# Mutating a minibinder against a MarR family regulator

The target is a DNA-binding MarR family transcriptional regulator from Actinophytocola.

Target sequence: MEVNSAVVLQLMAALRECAKHVHRGVADQPLDEVDVGILTLAGAEKGALKPSHAAAVLEVAFPSITRHVRALQDKALITIAPDTDDGRSYAITLSPAGEQALRAYRDNLVARFTPAVADWPAADLATLTAQVTRLAESMSAAQSTAATRRTPTSAIWWRDNS

Starting design, an 83-residue minibinder: PMTLEEIAEKAADKLEAISAELPDEEFNEKFKNIFKELLSKVKTREEAEELFQKLVEKLEEKGLFSDAMSFLEALEEYLEEEQ

Folding the sequences together gives this model.
Amino acid sequence: MEVNSAVVLQLMAALRECAKHVHRGVADQPLDEVDVGILTLAGAEKGALKPSHAAAVLEVAFPSITRHVRALQDKALITIAPDTDDGRSYAITLSPAGEQALRAYRDNLVARFTPAVADWPAADLATLTAQVTRLAESMSAAQSTAATRRTPTSAIWWRDNS
Amino acid sequence: PMTLEEIAEKAADKLEAISAELPDEEFNEKFKNIFKELLSKVKTREEAEELFQKLVEKLEEKGLFSDAMSFLEALEEYLEEEQ
């Protein structure tokens, strides 16, 4: 492998800088990234999202999922109930208000960041999007290979650190 | 001395009282402390399973389904590690 390490470091630095701007741009919204992740997964799984699956995908401790689920349920953005097909499972369902909240979040994101690329040629933005998507897929594939044989024990929330 | 039913009811009440507005770290610490307290009240696998079954029933009555799943999965993991 003769990949130029300087180019890789430059890429990682650029991605970190972009992430800072995205984070700042969404910091004042009522939904945080975990909230949006739960709503997105619930929509994609068509009302069959399990809290444990959300914790694994979003890489957060289970009680963090529980806190966000309680808050989202209190706002009527989701419902959660026992899954009658699996007696030891519970399903999160995205409500119509939750769908609307997710659309509003996405519309706000577009409105906040479109000015940054407004004078870009459309083809350049499309090419960047395709390449960043390809990078994300490559990074995910590499991580999946490295982690295929284990469950992260550092994510176990009830374990003592000492 | 408290029965397992009474221990479960008290724990469910404590969980219900935890504010969802707390930061994740503080919320998670409260969950961990309740889990450890529950384990301190039982001596055998059978007692632990009975206590947590009662806890789950009380949490479900309160609509706290994700709480219930959190504690069920934690117990299963704990019992597998202690064998």

All structures and effects described here are computed predictions, and none has been checked by experiment.

The binder's second and fourth helices lie against the target helix running through Phe62 to Arg70, and also surround target Trp157 and Trp158. Binder backbone in and just after the first helix forms hydrogen bonds with target Arg67 and Arg70. Each candidate is made from and compared with the reference, the best design so far, which is initially the starting design.

## 1. Positions 15 and 27

The binder takes phenylalanine in place of Leu15, whose backbone bonds to target Arg70, and asparagine in place of Phe27, which rests against target Pro63, Thr66 and Arg67. Predicted affinity decreases sharply, and no reliable pose emerges. Losing the second helix's aromatic cover over this patch is a plausible cause, though neither mutation is isolated.

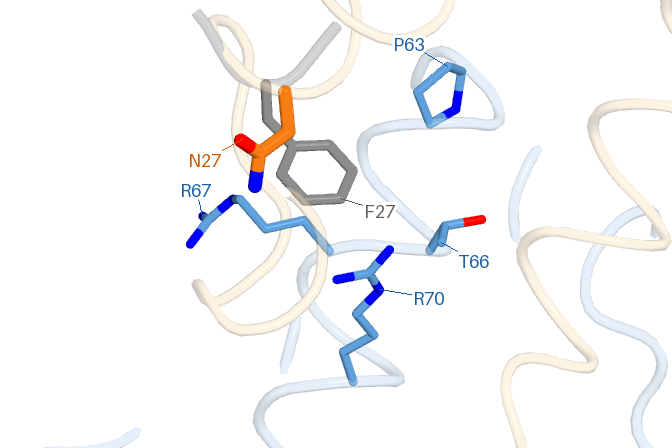
Asparagine (orange) in place of Phe27 (gray), overlaid on the reference pose, with target Pro63, Thr66, Arg67 and Arg70 in blue. Dashes in these pictures mark polar contacts in a single prediction; some don't hold up in repeat predictions, and the text doesn't count them.

## 2. Position 77

Glutamine goes in place of Glu77, a fourth-helix residue that touches and hydrogen-bonds to target Trp158. The predicted effect is positive, and this candidate becomes the reference. Gln77 keeps both interactions, while binder Glu73 trades its bond to target Ser52 for contact with target Phe62. A neutral amide may cost less to shield from water than a carboxylate.

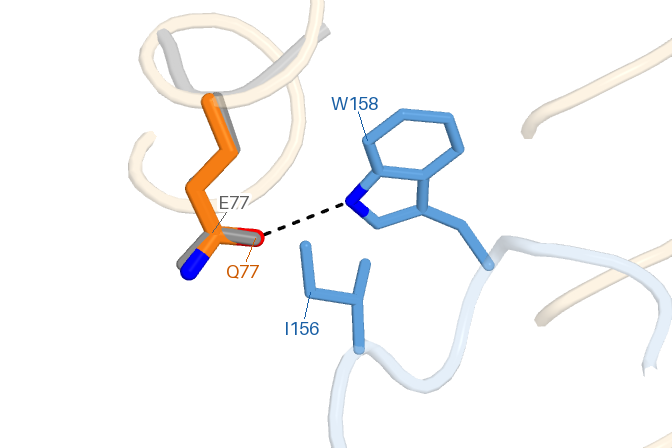
Glutamine in place of Glu77, with target Ile156 and Trp158.

## 3. Positions 35 and 56

This candidate has isoleucine in place of both Phe35, which leans on target Trp157 and Trp158, and third-helix Val56, which grazes target Tyr90. The predicted effect is strongly negative. The binder cannot be placed with confidence, perhaps because isoleucine lacks the broad ring that spans the tryptophans, although Ile56 may contribute.

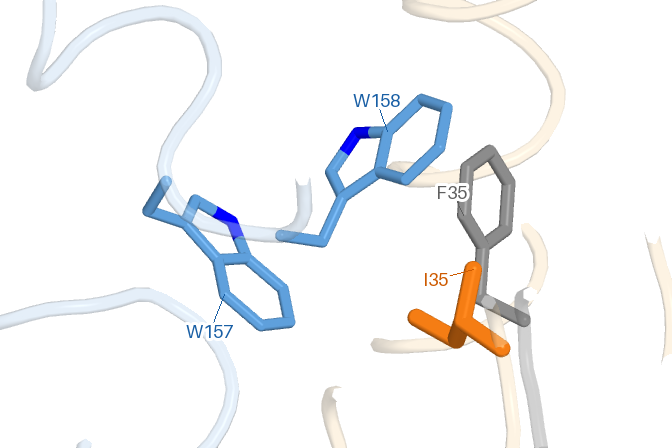
Isoleucine in place of Phe35, with target Trp157 and Trp158.

## 4. Positions 20 and 24

Tryptophan in place of Ala20 alters a loop residue touching target Arg67, Arg70 and Ala71. Threonine in place of Asp24 alters one that pairs with target Arg67 and bonds to target His68. Predicted affinity decreases greatly, leaving no trustworthy pose. Crowding at the loop or loss of the salt bridge could be responsible.

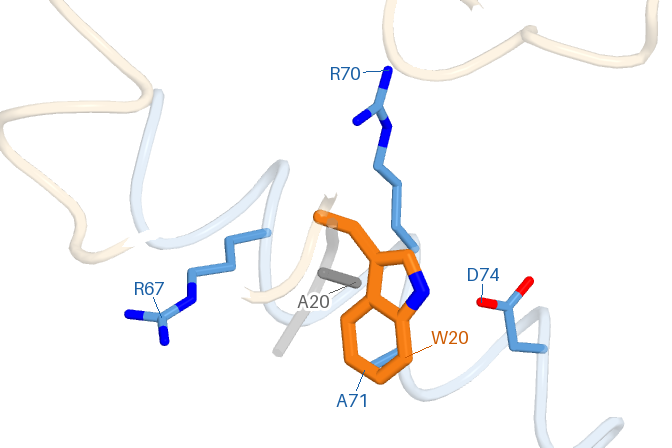
Tryptophan in place of Ala20, with target Arg67, Arg70, Ala71 and Asp74.

## 5. Position 66

The mutation is valine in place of Ser66, which sits against target Pro51 and Val69 and hydrogen-bonds to target Thr66. Predicted affinity is essentially unchanged, so the reference stays. Valine touches target Pro51, Phe62 and Thr66 without the bond, and binder Phe65 loses some packing. New nonpolar contact may offset these losses.

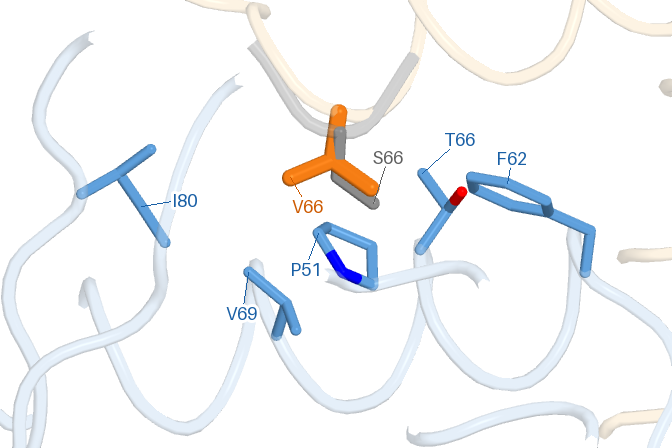
Valine in place of Ser66, with target Pro51, Phe62, Thr66 and Val69.

## 6. Positions 16 and 70

Isoleucine goes in place of both Glu16, which only brushes target Arg70, and Ser70, which meets target Phe62. The predicted effect is large and negative. Ile70 additionally reaches target Thr66 and Trp157, but other contacts disappear, including binder Asp24's bond to target His68. Ile16 remains peripheral, so bulk at position 70 seems the likelier cause.

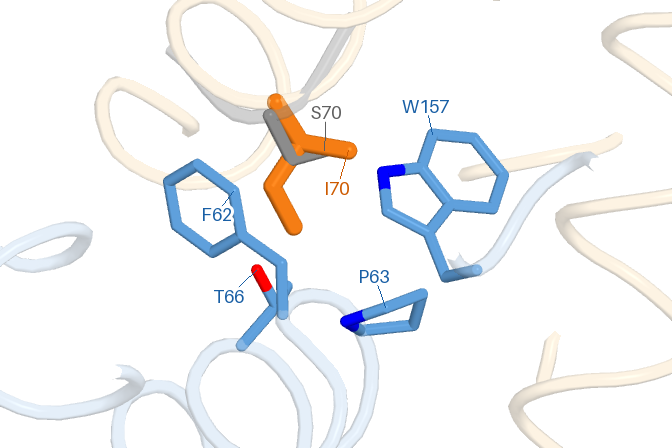
Isoleucine in place of Ser70, with target Phe62, Pro63, Thr66 and Trp157.

## 7. Position 16

Aspartate in place of Glu16 shortens a first-helix side chain at the fringe of target Arg70. The predicted effect is neutral, and the mutation is not kept. Asp16 is just as marginal, which suggests that the acid's length matters little here.

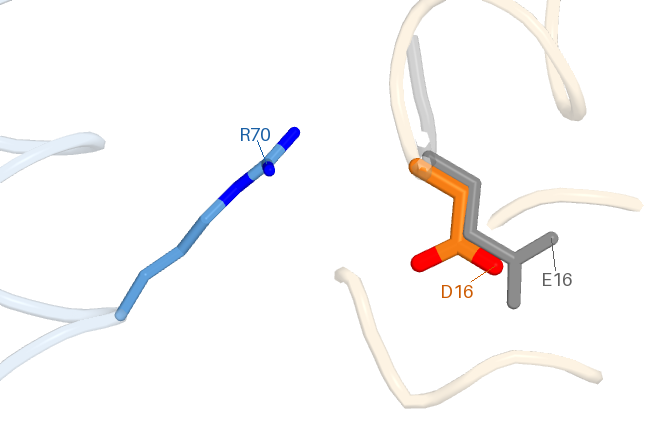
Aspartate in place of Glu16, with target Arg70.

## 8. Positions 35 and 60

The binder receives histidine in place of Phe35, against the target tryptophans, and lysine in place of Glu60, which touches and bonds to target Tyr90. Predicted affinity decreases. Both new residues keep these contacts, but amid shifts elsewhere, binder Lys32 leaves target Trp158 and binder Lys36 loses its salt bridge to target Asp160. A more polar ring may suit the tryptophans less, or the charge reversal may be costly.

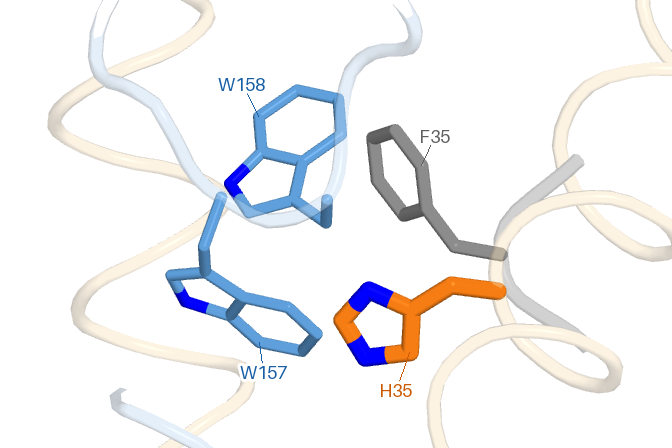
Histidine in place of Phe35, with target Trp157 and Trp158.

## 9. Position 74

Asparagine goes in place of Ala74, where the fourth helix meets target Trp157 and Trp158. Predicted affinity decreases steeply, with no dependable pose. This mutation alone is enough, probably because a larger, polar group fits poorly where a methyl nestles against the rings.

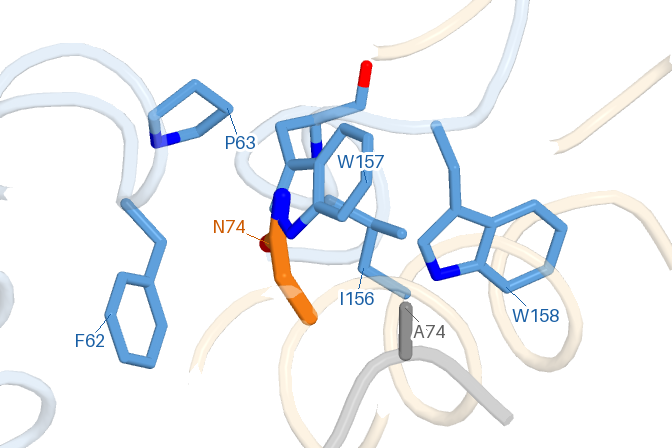
Asparagine in place of Ala74, overlaid on the reference pose, with target Phe62, Trp157 and Trp158.

## 10. Positions 35 and 67

Alanine in place of Phe35, beside the target tryptophans, accompanies serine in place of Asp67, which touches target Thr66 and forms a salt bridge with target Arg70. The predicted effect is severely negative, and the binder's placement becomes uncertain. Aromatic packing and a charge pair are presumably both lost, in unknown shares of the cost.

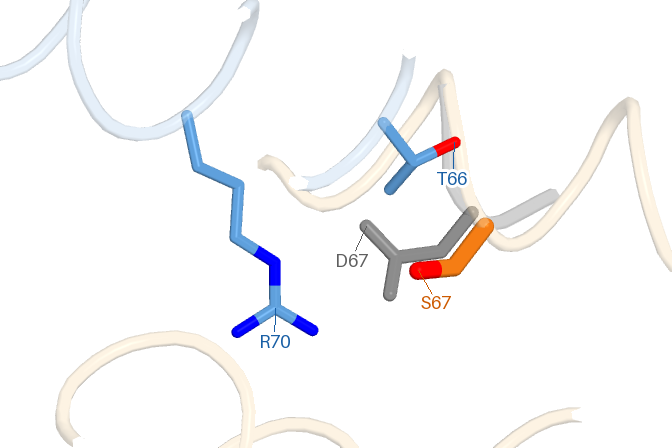
Serine in place of Asp67, overlaid on the reference pose, with target Thr66 and Arg70.

## 11. Positions 66 and 67

This candidate carries leucine in place of Ser66, the hydrogen-bond partner of target Thr66, and tryptophan in place of Asp67, the charge partner of target Arg70. A large decrease in predicted affinity follows. Both residues pack against the target, but those polar interactions vanish, as do the backbone bonds from binder Leu15 and Ile18 to target Arg70. The tryptophan may displace that arginine from its network.

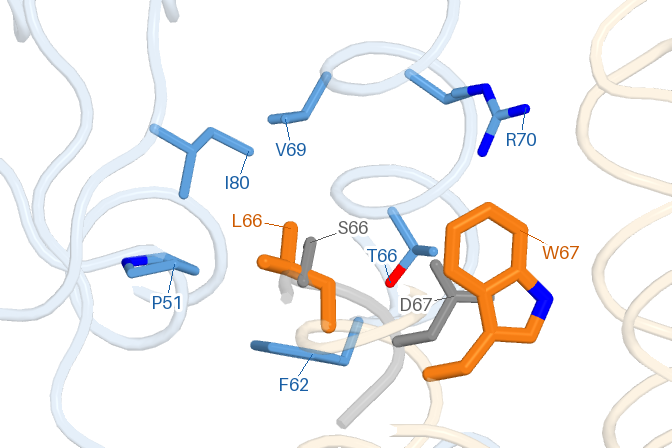
Leucine and tryptophan in place of Ser66 and Asp67, with target Pro51, Thr66, Val69, Arg70 and Ile80.

## 12. Position 22

Phenylalanine goes in place of Leu22, a loop residue whose backbone bonds to target Arg67. The predicted effect is negative. The bond persists, and the contacts offer no explanation.

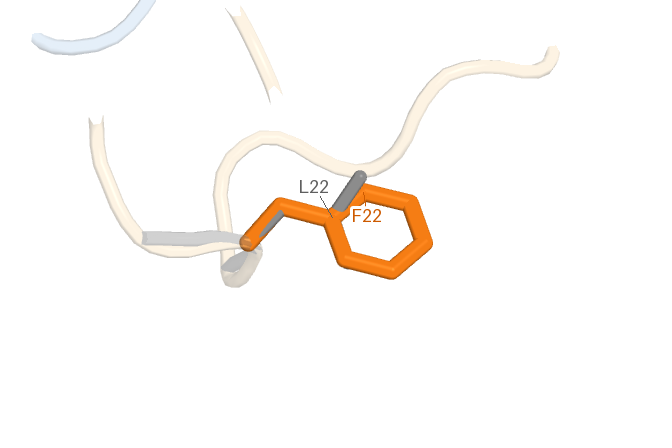
Phenylalanine in place of Leu22, with no target residue near enough to draw.

## 13. Positions 28 and 67

Arginine in place of Asn28, which touches target Pro63 and hydrogen-bonds to target Ser64, joins histidine in place of Asp67, which pairs with target Arg70. Predicted affinity decreases drastically, and no credible pose is found. Both mutations may disrupt polar pairings, and they make the binder more positive opposite an arginine-bearing helix.

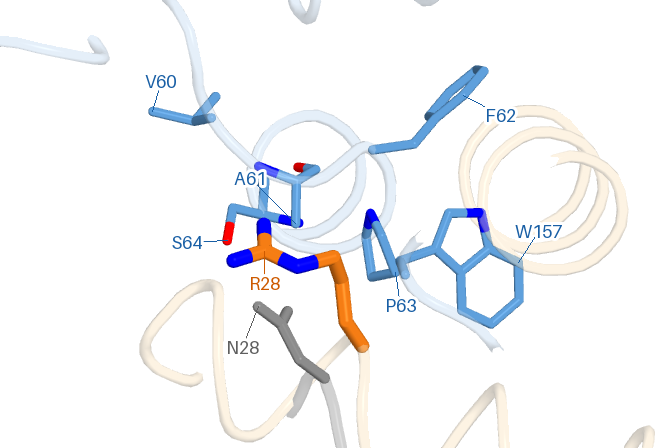
Arginine in place of Asn28, overlaid on the reference pose, with target Pro63, Ser64 and Trp157.

## 14. Positions 69 and 73

The fourth helix takes glutamate in place of Met69, which contacts target Lys50, Pro51, Ser52, Phe62 and Tyr90, and aspartate in place of Glu73, which touches target Phe62. Predicted affinity increases, making this the reference. Glu69 retains most of the packing and hydrogen-bonds to both backbone and side chain of target Ser52. Asp73 stays against target Phe62, while binder Gln77 loses its bond to target Trp158. The new bonds plausibly explain the gain, but neither mutation is tested alone.

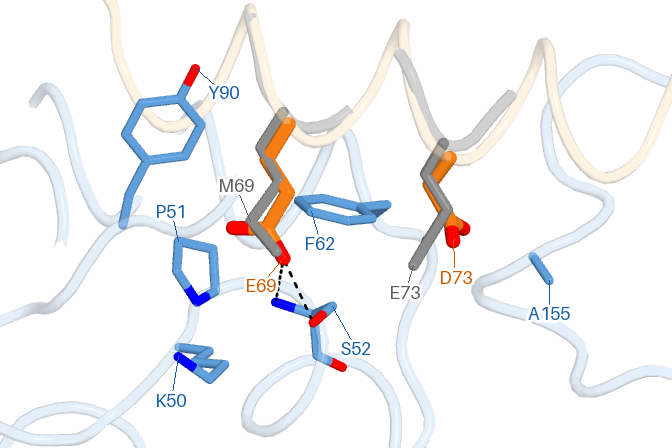
Glutamate and aspartate in place of Met69 and Glu73, with target Pro51, Ser52, Phe62 and Tyr90.

## 15. Position 60

Arginine goes in place of Glu60, the third-helix residue bonded to target Tyr90. Predicted affinity decreases. Arg60 only skims target Arg88 and Tyr90, and binder Ser66 and Asp67 lose contacts, although Gln77 regains its bond. Repulsion from target Arg88 would fit both this result and the earlier lysine candidate.

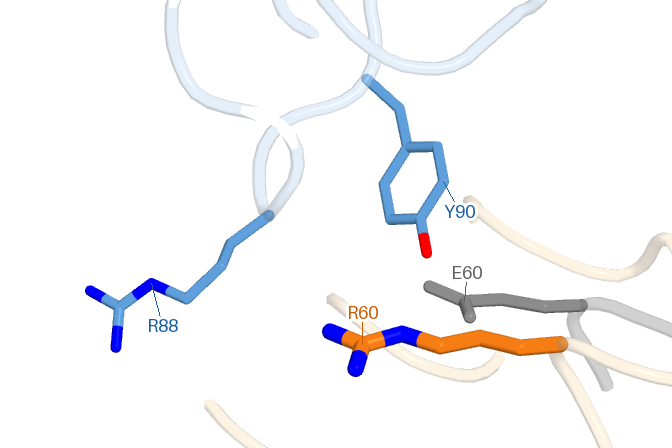
Arginine in place of Glu60, with target Arg88 and Tyr90.

## The resulting design

The best design carries glutamate in place of Met69, aspartate in place of Glu73 and glutamine in place of Glu77. Its predicted affinity exceeds that of the start, and its interface is modelled with confidence.

Final sequence: PMTLEEIAEKAADKLEAISAELPDEEFNEKFKNIFKELLSKVKTREEAEELFQKLVEKLEEKGLFSDAESFLDALEQYLEEEQ

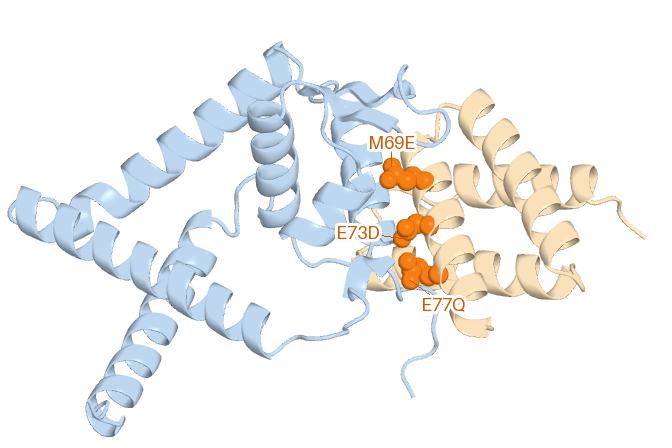
The final complex, with the target pale blue, the binder pale orange and the mutated side chains as orange spheres.

## What the target wants

Against target Trp157 and Trp158, the predictions favor a small, nonpolar binder Ala74, a neutral Gln77 and, on evidence from paired mutations, an aromatic Phe35. Along the target helix bearing Arg67 and Arg70, they favor keeping binder Phe27 for packing, Asn28 for hydrogen bonds, and Asp24 and Asp67 for salt bridges, again judging from pairs. Near target Ser52 and Phe62 they prefer binder Glu69 together with Asp73, and beside target Tyr90, binder Glu60.

Valine at binder position 66 and aspartate at 16 appear tolerated. The predictions argue against positive charge at binder position 60, phenylalanine at 22 and asparagine at 74, and less certainly against added bulk at 20, 67 and 70.